Target, a DUF4031 domain-containing protein from Cyanophyceae (possibly a single domain of it): MAICVDFLVLQYPKSKQVARCGNLWCHLFEDAGDVEALHEFAIAIGLKKKYFQSHRFLPHYDLTPTLRARALKAGAIEKSSAEIVRKARLENRNA

Starting binder, a nanobody (VHH), numbered sequentially rather than by an antibody scheme: QVQLVESGGGLVQPGRSLRLSCAASGYISSDAAMAWYRQAPGKQRELVASIWSDGLAIYADSVKGRFTISRDNGKNTVYLQMNSLKPEDTAVYYCNVVNLRYWGQGTQVTVSS

Predicted structure:
């Protein structure tokens, strides 16, 4: 059970101006669903709780490249969120 | 292997100040961020402030402007200067390395008239 970051992805903008203003982001998540641990970590690195995304399969925060680097320095590990989401969708369908 | 000992708590009147200290023993990475947390009875533990190896300090909104986190050159002692204390600051205060799941006993701060 760990605080994790996945990989920076360009958010697809409707205009070139938005893309040039830094639309790269990744997810900050806790890989076992411990949302309270996620909140504590997020606030420690400079996020506000109101930025939390209560996604059904991946509760998370969105990180800029600067915040991603800070999370890694604080001991977050790199981990793909795609496999966690895939497993959560499969478990929901079979339950 | 890391032990964290908080001290400096007490009973004070609203508007007064306290200075908390945290002595860490054992190995802590030079890149580690240190933080103060607090937990009031019946509430979840919350981050109060963090201090990073480059000197960046991050504060919860509820304490910004009143509390100051600092760290000595040796990285083994962290402080929390708490000014303009309010009854809602009453809690047990803990220090820790960010993302470490081990907790010390903490130090009680009570703000009451």
């Amino acid at each position: 059970m760990a605080i994790c970051v996945d990989f920076l992805v360009l958010q697809y903008p409707k205009s070139k101006q938005v893309a040039r203003c830094g639309n790269l982001w990744c997810h900050l998540f806790e890989d076992a669903g411990d949302v309270e641990a996620l909140h504590e970590f997020a606030i420690a690195i400079g996020l506000k709780k109101k930025y939390f995304q209560s996604h059904r399969f991946l509760p998370h925060y969105d990180l800029t490249p600067t915040l991603r680097a800070r999370a890694l320095k604080a001991g977050a590990i790199e981990k793909s969120s795609a496999e966690i989401v895939r497993k959560a969708r499969l478990e929901n369908r079979n339950a | 292997q890391v032990q964290l000992v908080e001290s400096g708590g007490g009973l004070v009147q609203p508007g007064r100040s306290l200075r908390l200290s945290c002595a860490a023993s054992g190995y802590i990475s030079s890149d580690a961020a240190m933080a103060w947390y607090r937990q009031a009875p019946g509430k979840q533990r919350e981050l109060v402030a963090s201090i990073w190896s480059d000197g960046l300090a991050i504060y919860a909104d509820s304490v910004k402007g009143r509390f100051t986190i600092s760290r000595d050159n040796g990285k083994n002692t962290v402080y929390l200067q708490m000014n303009s204390l309010k009854p809602e600051d009453t809690a047990v205060y803990y220090c820790n390395v960010v993302n470490l799941r081990y907790w010390g006993q903490g130090t009680q701060v009570t703000v009451s008239s």

The site centred on a helical stretch of the target bearing Glu40, Phe41, Ile43, Ala44 and Ile45, and a second bearing Arg70, Lys73 and Ala74. The binder met it with both CDR and framework residues. All structures and binding outcomes came from computational prediction, not measurement.

## Candidate 1

The changes p.Ser50Asp/p.Trp52Gly replaced CDR2 residues that both hydrogen-bonded to the backbone of target Ala44; Trp52 also lay against target Ile45, Arg70 and Ala74. Next to the running best, still the starting design, this variant was predicted to bind worse. No reliable pose emerged. Lost packing or a partly buried charge could have been responsible.

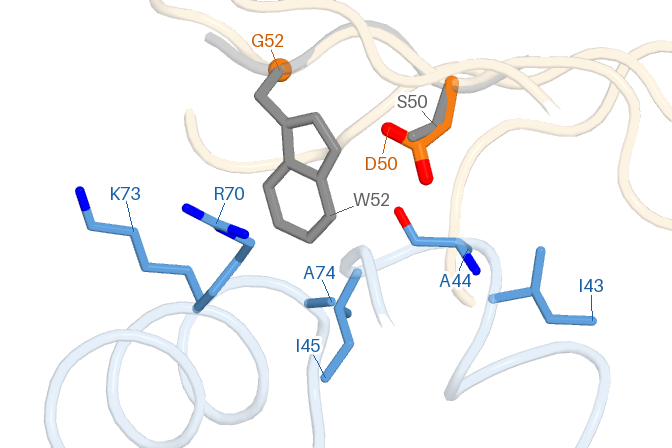
The p.Ser50Asp/p.Trp52Gly variant overlaid on the earlier pose near target Ala44, Ile45 and Arg70, with old side chains gray, new ones orange and target residues blue. Only one of the repeated predictions is pictured each time, with dashes for its possible hydrogen bonds; the text goes by what most predictions agree on, which may be fewer bonds.

## Candidate 2

In p.Asp31Trp/p.Val98Tyr, CDR1 Asp31 had grazed target Lys73, and CDR3 Val98 had rested on target Phe41 and Ala44. Carrying both changes, the binder formed a weaker predicted interaction than the running best. Its placement was uncertain; either aromatic ring may have been too bulky.

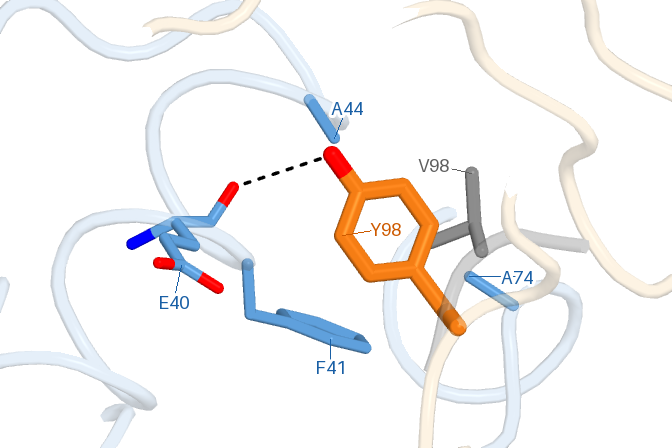
The p.Val98Tyr change beside target Glu40, Phe41 and Ala44.

## Candidate 3

The change p.Asp31Val again removed the aspartate bordering target Lys73. Predicted engagement of the target intensified, and this became the running best. Val31 made no lasting contact, but binder Ala32 now met target Lys73, and binder Asn99 hydrogen-bonded to the backbone of target Ala74. The benefit thus appeared indirect.

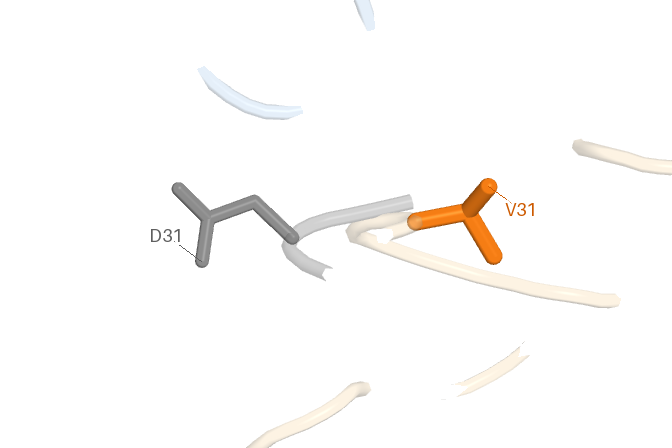
The p.Asp31Val change, with no target residue near enough to draw.

## Candidate 4

CDR2 Asp54, replaced in p.Asp54Tyr, had no persistent target contact. Following the change, the complex showed severely impaired predicted binding. The model lacked a dependable pose, and the earlier contacts offered no explanation.

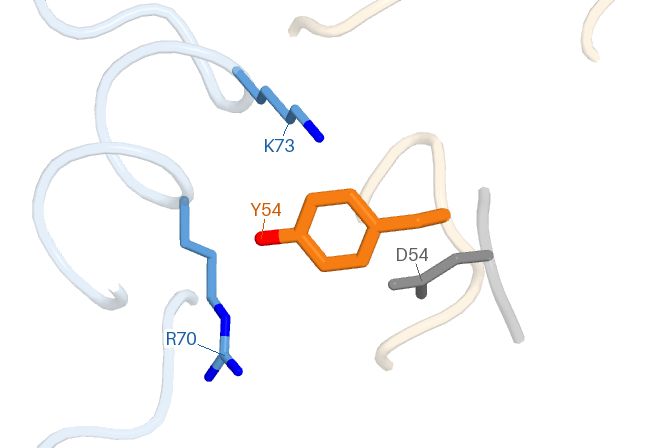
The p.Asp54Tyr change near target Arg70 and Lys73.

## Candidate 5

The change p.Ala33Met lengthened a CDR1 side chain that had no stable contact with the target. Relative to the running best, predicted affinity was raised, and the change was kept. Met33 reached target Ala44, Ile45 and Ala74, probably filling a hydrophobic space that alanine left open. Target Glu40 exchanged a salt bridge with binder Arg45 for a hydrogen bond with binder Tyr37.

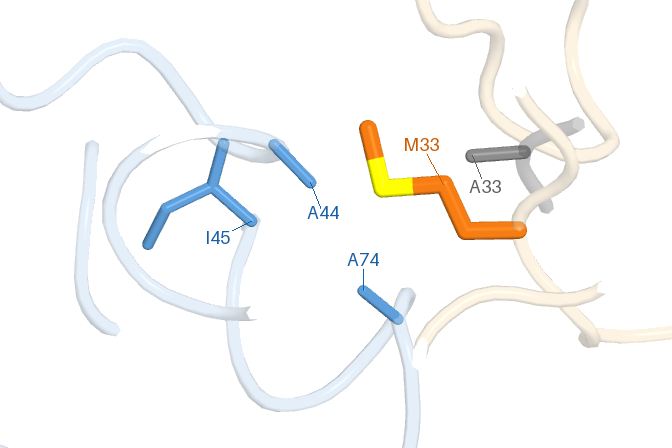
The p.Ala33Met change among target Ala44, Ile45 and Ala74.

## Candidate 6

In CDR3, p.Asn99Gln/p.Arg101Phe replaced an asparagine skimming target Ile3, Ala37, Glu40 and Phe41, and an arginine salt-bridged to target Asp34. Next to the running best, the variant was predicted to bind far worse. No credible pose resulted. Phenylalanine cannot form that salt bridge, although the glutamine may also have contributed.

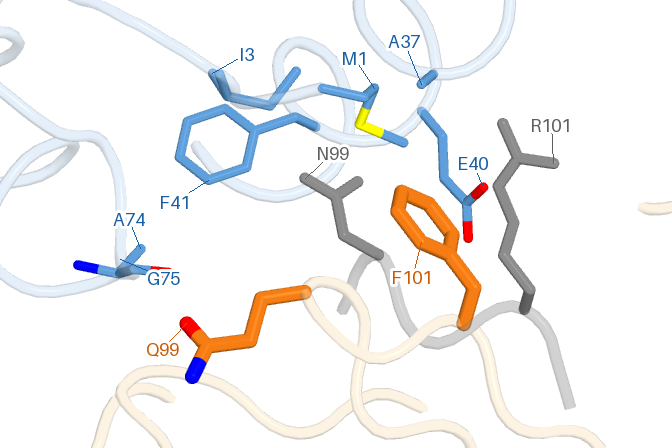
The p.Asn99Gln/p.Arg101Phe variant overlaid on the earlier pose near target Ile3, Ala37, Glu40 and Phe41.

## Candidate 7

The change p.Asp54Tyr recurred in the Met33 background, where Asp54 lightly touched target Lys73. Carrying it, the binder formed a much weaker predicted interaction than the running best. The pose was again unresolved. A small acid may suit this basic edge of the target better than a large neutral ring.

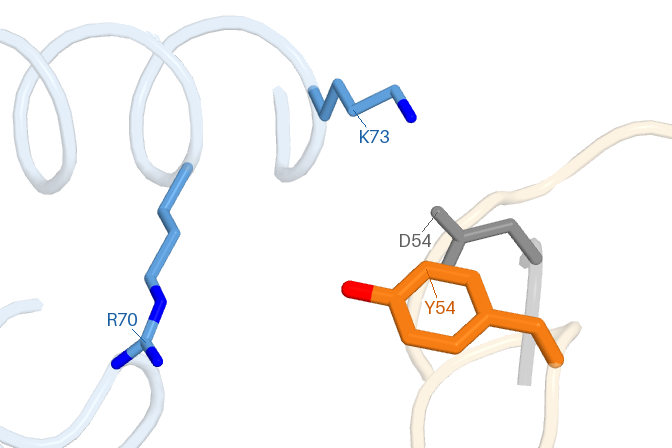
The p.Asp54Tyr change in the Met33 background, near target Arg70 and Lys73.

## Candidate 8

The pair p.Asp54Glu/p.Asn99Ser lengthened the acid beside target Lys73 and shortened the residue brushing target Ile3, Ala37, Glu40 and Phe41. Predicted engagement waned sharply. No trustworthy pose was found. Charge was conserved, suggesting that side-chain length or shape mattered at one or both positions.

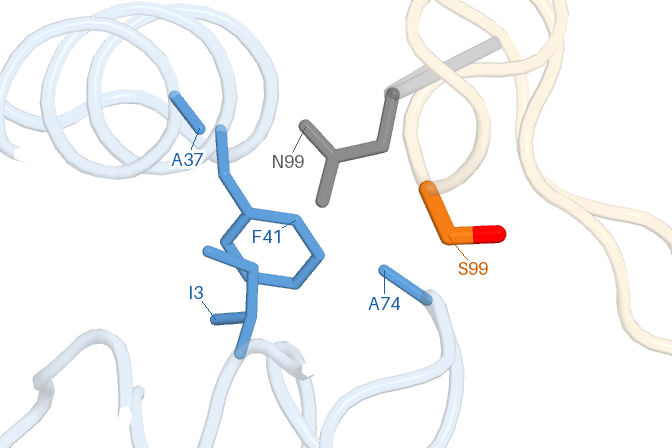
The p.Asn99Ser change near target Ile3, Ala37 and Phe41.

## Candidate 9

The pair p.Asp54Glu/p.Asn99Arg altered the same lightly contacting residues, now with a long, basic side chain at 99. Following these changes, the complex showed greatly impaired predicted binding. It had no well-defined pose. Because Glu54 was shared with candidate 8, neither loss could be assigned to position 99.

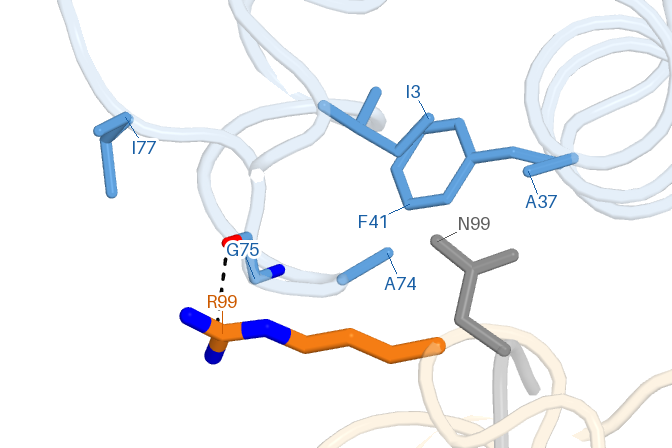
The p.Asn99Arg change near target Ile3, Ala37, Phe41 and Ile77.

## Candidate 10

The change p.Met33Pro replaced the side chain lying on target Ala44, Ile45 and Ala74. Relative to the running best, predicted affinity was greatly lowered. Pro33 reached only Ala74, and the hydrogen bond from binder Tyr37 to target Glu40 disappeared. Proline was probably too short for the patch and may have strained the backbone.

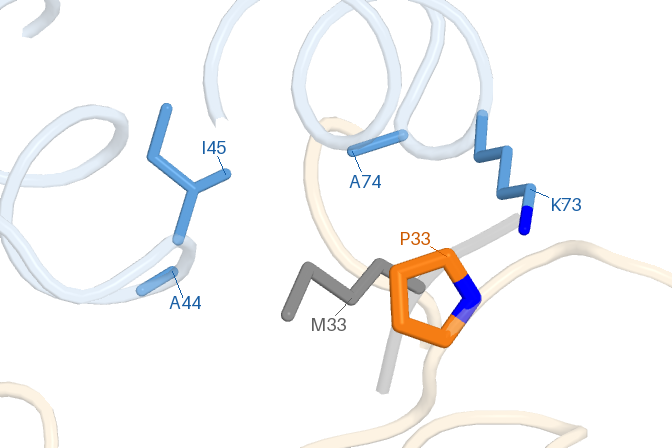
The p.Met33Pro change facing target Ala44, Ile45 and Ala74.

## Candidate 11

In p.Trp52Leu/p.Leu100Gln, Trp52 had covered target Ile45, Arg70, Lys73 and Ala74 and hydrogen-bonded to the Arg70 backbone; CDR3 Leu100 had no consistent contact. Next to the running best, the variant was predicted to bind better, and both changes were carried forward. Leu52 touched only Arg70 and Gln100 stayed clear, but binder Val31 gained target Ala74 and binder Met33 gained target Phe41. The smaller leucine may have let CDR1 settle closer, though neither change was tested alone.

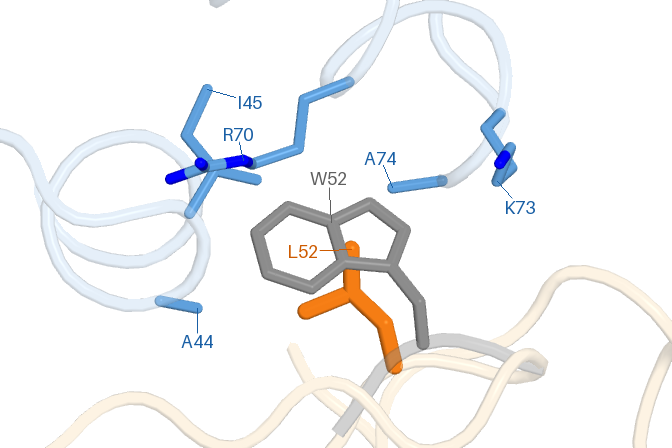
The p.Trp52Leu change near target Ile45, Arg70, Lys73 and Ala74.

## Candidate 12

The change p.Leu56Arg replaced a CDR2 leucine resting against target Arg70. Carrying it, the binder formed a far weaker predicted interaction than the running best. Arg56 sat close to Arg70, making charge repulsion the likely cause. Binder Val31 also left target Ala74 and Gly75.

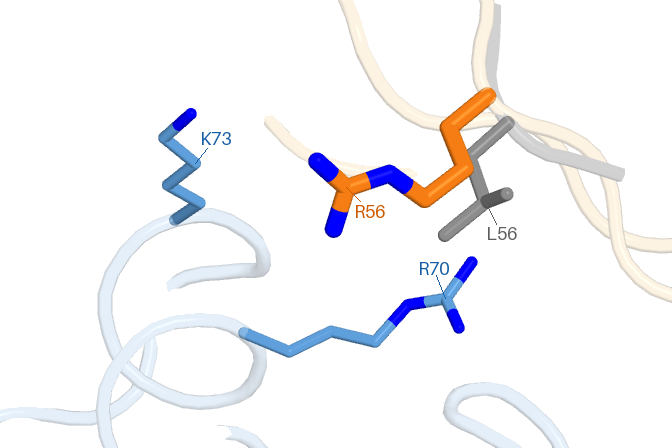
The p.Leu56Arg change beside target Arg70 and Lys73.

## Candidate 13

The change p.Met33Phe put a ring where methionine contacted target Phe41, Ala44, Ile45 and Ala74. Predicted engagement persisted essentially unchanged, and Met33 was retained. Phe33 covered the same residues, suggesting that hydrophobic reach mattered more than exact shape. Binder Val31 lost its contacts, while binder Val98 regained target Phe41.

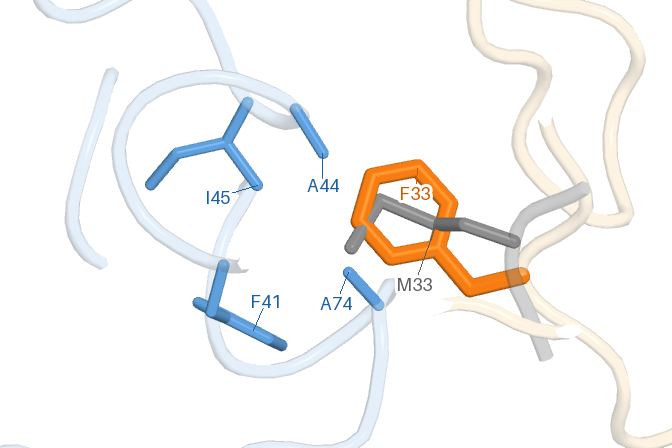
The p.Met33Phe change among target Phe41, Ala44, Ile45 and Ala74.

## Candidate 14

CDR2 Ser53, replaced in p.Ser53Gly, made marginal contact with target Lys73. Following the change, the complex showed impaired predicted binding. Gly53 made no sustained contact, and binder Val31 slipped off target Ala74 and Gly75. Glycine may have loosened the loop.

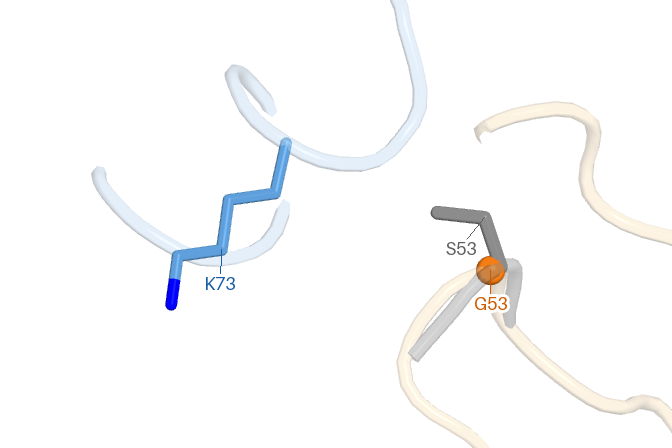
The p.Ser53Gly change near target Lys73.

## Candidate 15

The change p.Leu52Glu introduced an acid where leucine leaned on target Arg70. Relative to the running best, predicted affinity was substantially lowered. Glu52 kept that contact and added a salt bridge to Arg70, but binder Met33 lost target Phe41 and binder Val31 lost its contacts. The ion pair may not have repaid the cost of stripping water from a charge beside the hydrophobic patch.

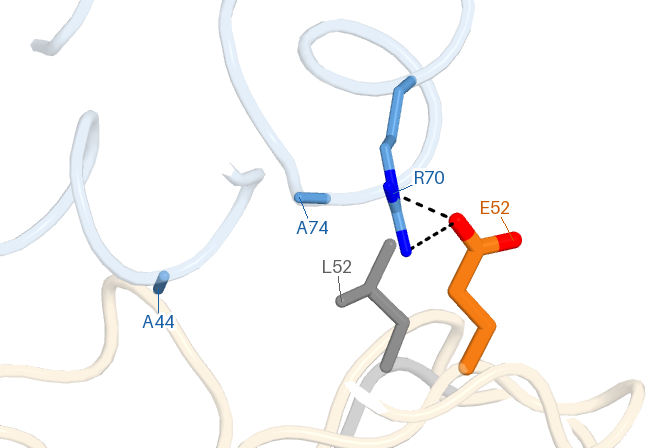
The p.Leu52Glu change near target Ala44, Arg70 and Ala74.

## Candidate 16

The change p.Leu52Asp put a shorter acid in place of the leucine on target Arg70. Next to the running best, this variant was predicted to bind much worse. Asp52 also salt-bridged to Arg70, while binder Asn99 lost a hydrogen bond to target Glu40 and binder Val31 disengaged. The charge itself, whatever the length, seemed unfavorable.

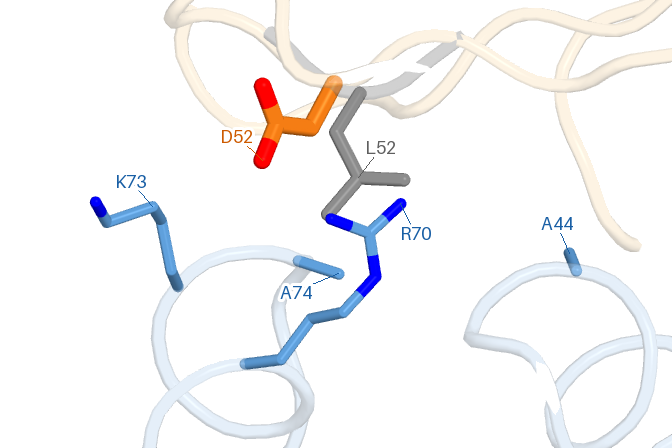
The p.Leu52Asp change near target Arg70, Lys73 and Ala74.

## Candidate 17

The pair p.Leu52Glu/p.Leu56Phe replaced both leucines contacting target Arg70. Carrying it, the binder formed a far weaker predicted interaction than the running best. Phe56 still lay against Arg70, whereas Glu52 only skirted target Arg70 and Lys73. Glu52 alone had already caused a large loss, so the effect of Phe56 remained unclear.

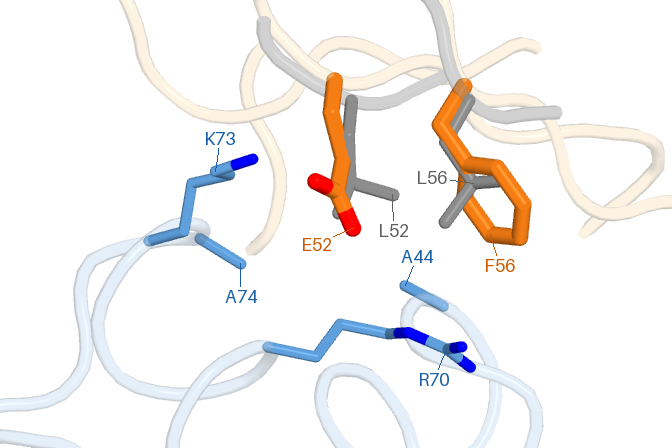
The p.Leu52Glu/p.Leu56Phe changes near target Arg70 and Lys73.

## Candidate 18

In p.Val31Asp/p.Ile58Asn, Val31 had contacted target Ala74 and Gly75, and CDR2 Ile58 had covered target Ile45 and Gly46. Predicted engagement waned. Both polar replacements made only glancing contacts, and binder Asn99 lost hydrogen bonds to target Ala37 and Glu40. Reduced nonpolar packing was a plausible cause, and candidate 3 had likewise favored valine over aspartate at 31.

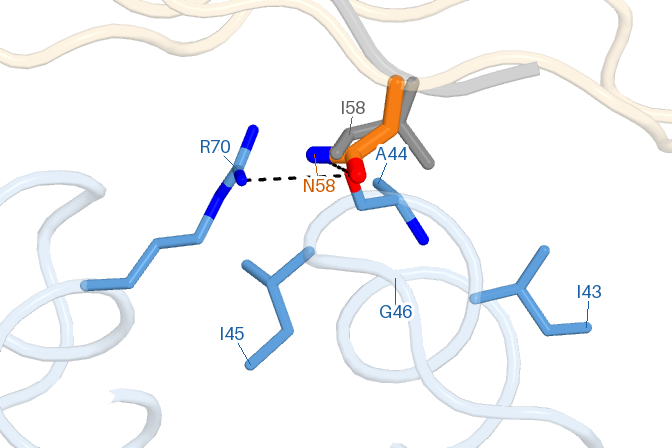
The p.Ile58Asn change near target Ala44, Ile45 and Gly46.

## Final design

The best design overall was candidate 11, carrying p.Asp31Val/p.Ala33Met/p.Trp52Leu/p.Leu100Gln. Its predicted binding far exceeded that of the start, with moderate confidence in the modelled interface.

Final sequence: QVQLVESGGGLVQPGRSLRLSCAASGYISSVAMMAWYRQAPGKQRELVASILSDGLAIYADSVKGRFTISRDNGKNTVYLQMNSLKPEDTAVYYCNVVNQRYWGQGTQVTVSS

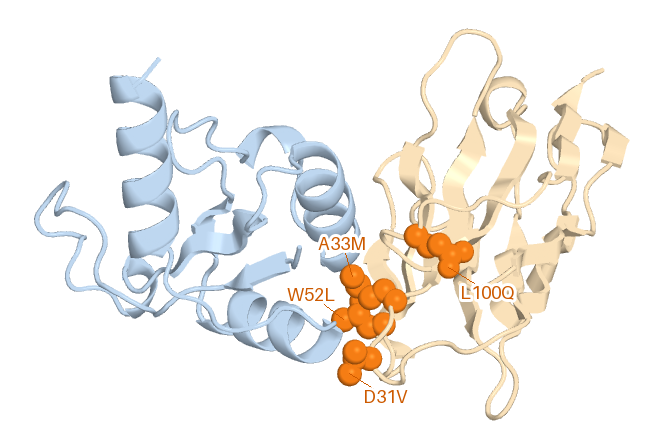
The final complex, with the target pale blue, the binder pale orange and side chains differing from the start as orange spheres.

## What the target wants

The predictions favored a hydrophobic centre, with methionine or phenylalanine at binder position 33 covering target Phe41, Ala44, Ile45 and Ala74. Around it, the binder's aliphatic residues supplied packing: Val31 on target Ala74 and Gly75, Leu52 and Leu56 on target Arg70, Ile58 on target Ile45 and Gly46, and Leu47 and Val98 on target Ala44.

Polar contacts completed the modelled interface. Binder Tyr37 and Asn99 hydrogen-bonded to target Glu40, and binder Ser50 to the backbone of target Ala44. Binder Asp54, Asp61 and Arg101 paired with target Lys73, Lys48 and Asp34, respectively. Of these binder residues, only Asp54 was replaced on its own.

The predictions disfavored proline at binder position 33, glycine at 53, tyrosine at 54, arginine at 56 and acids at 31 or 52. Beside target Arg70, they preferred nonpolar side chains to either charge, even when an acid formed a salt bridge.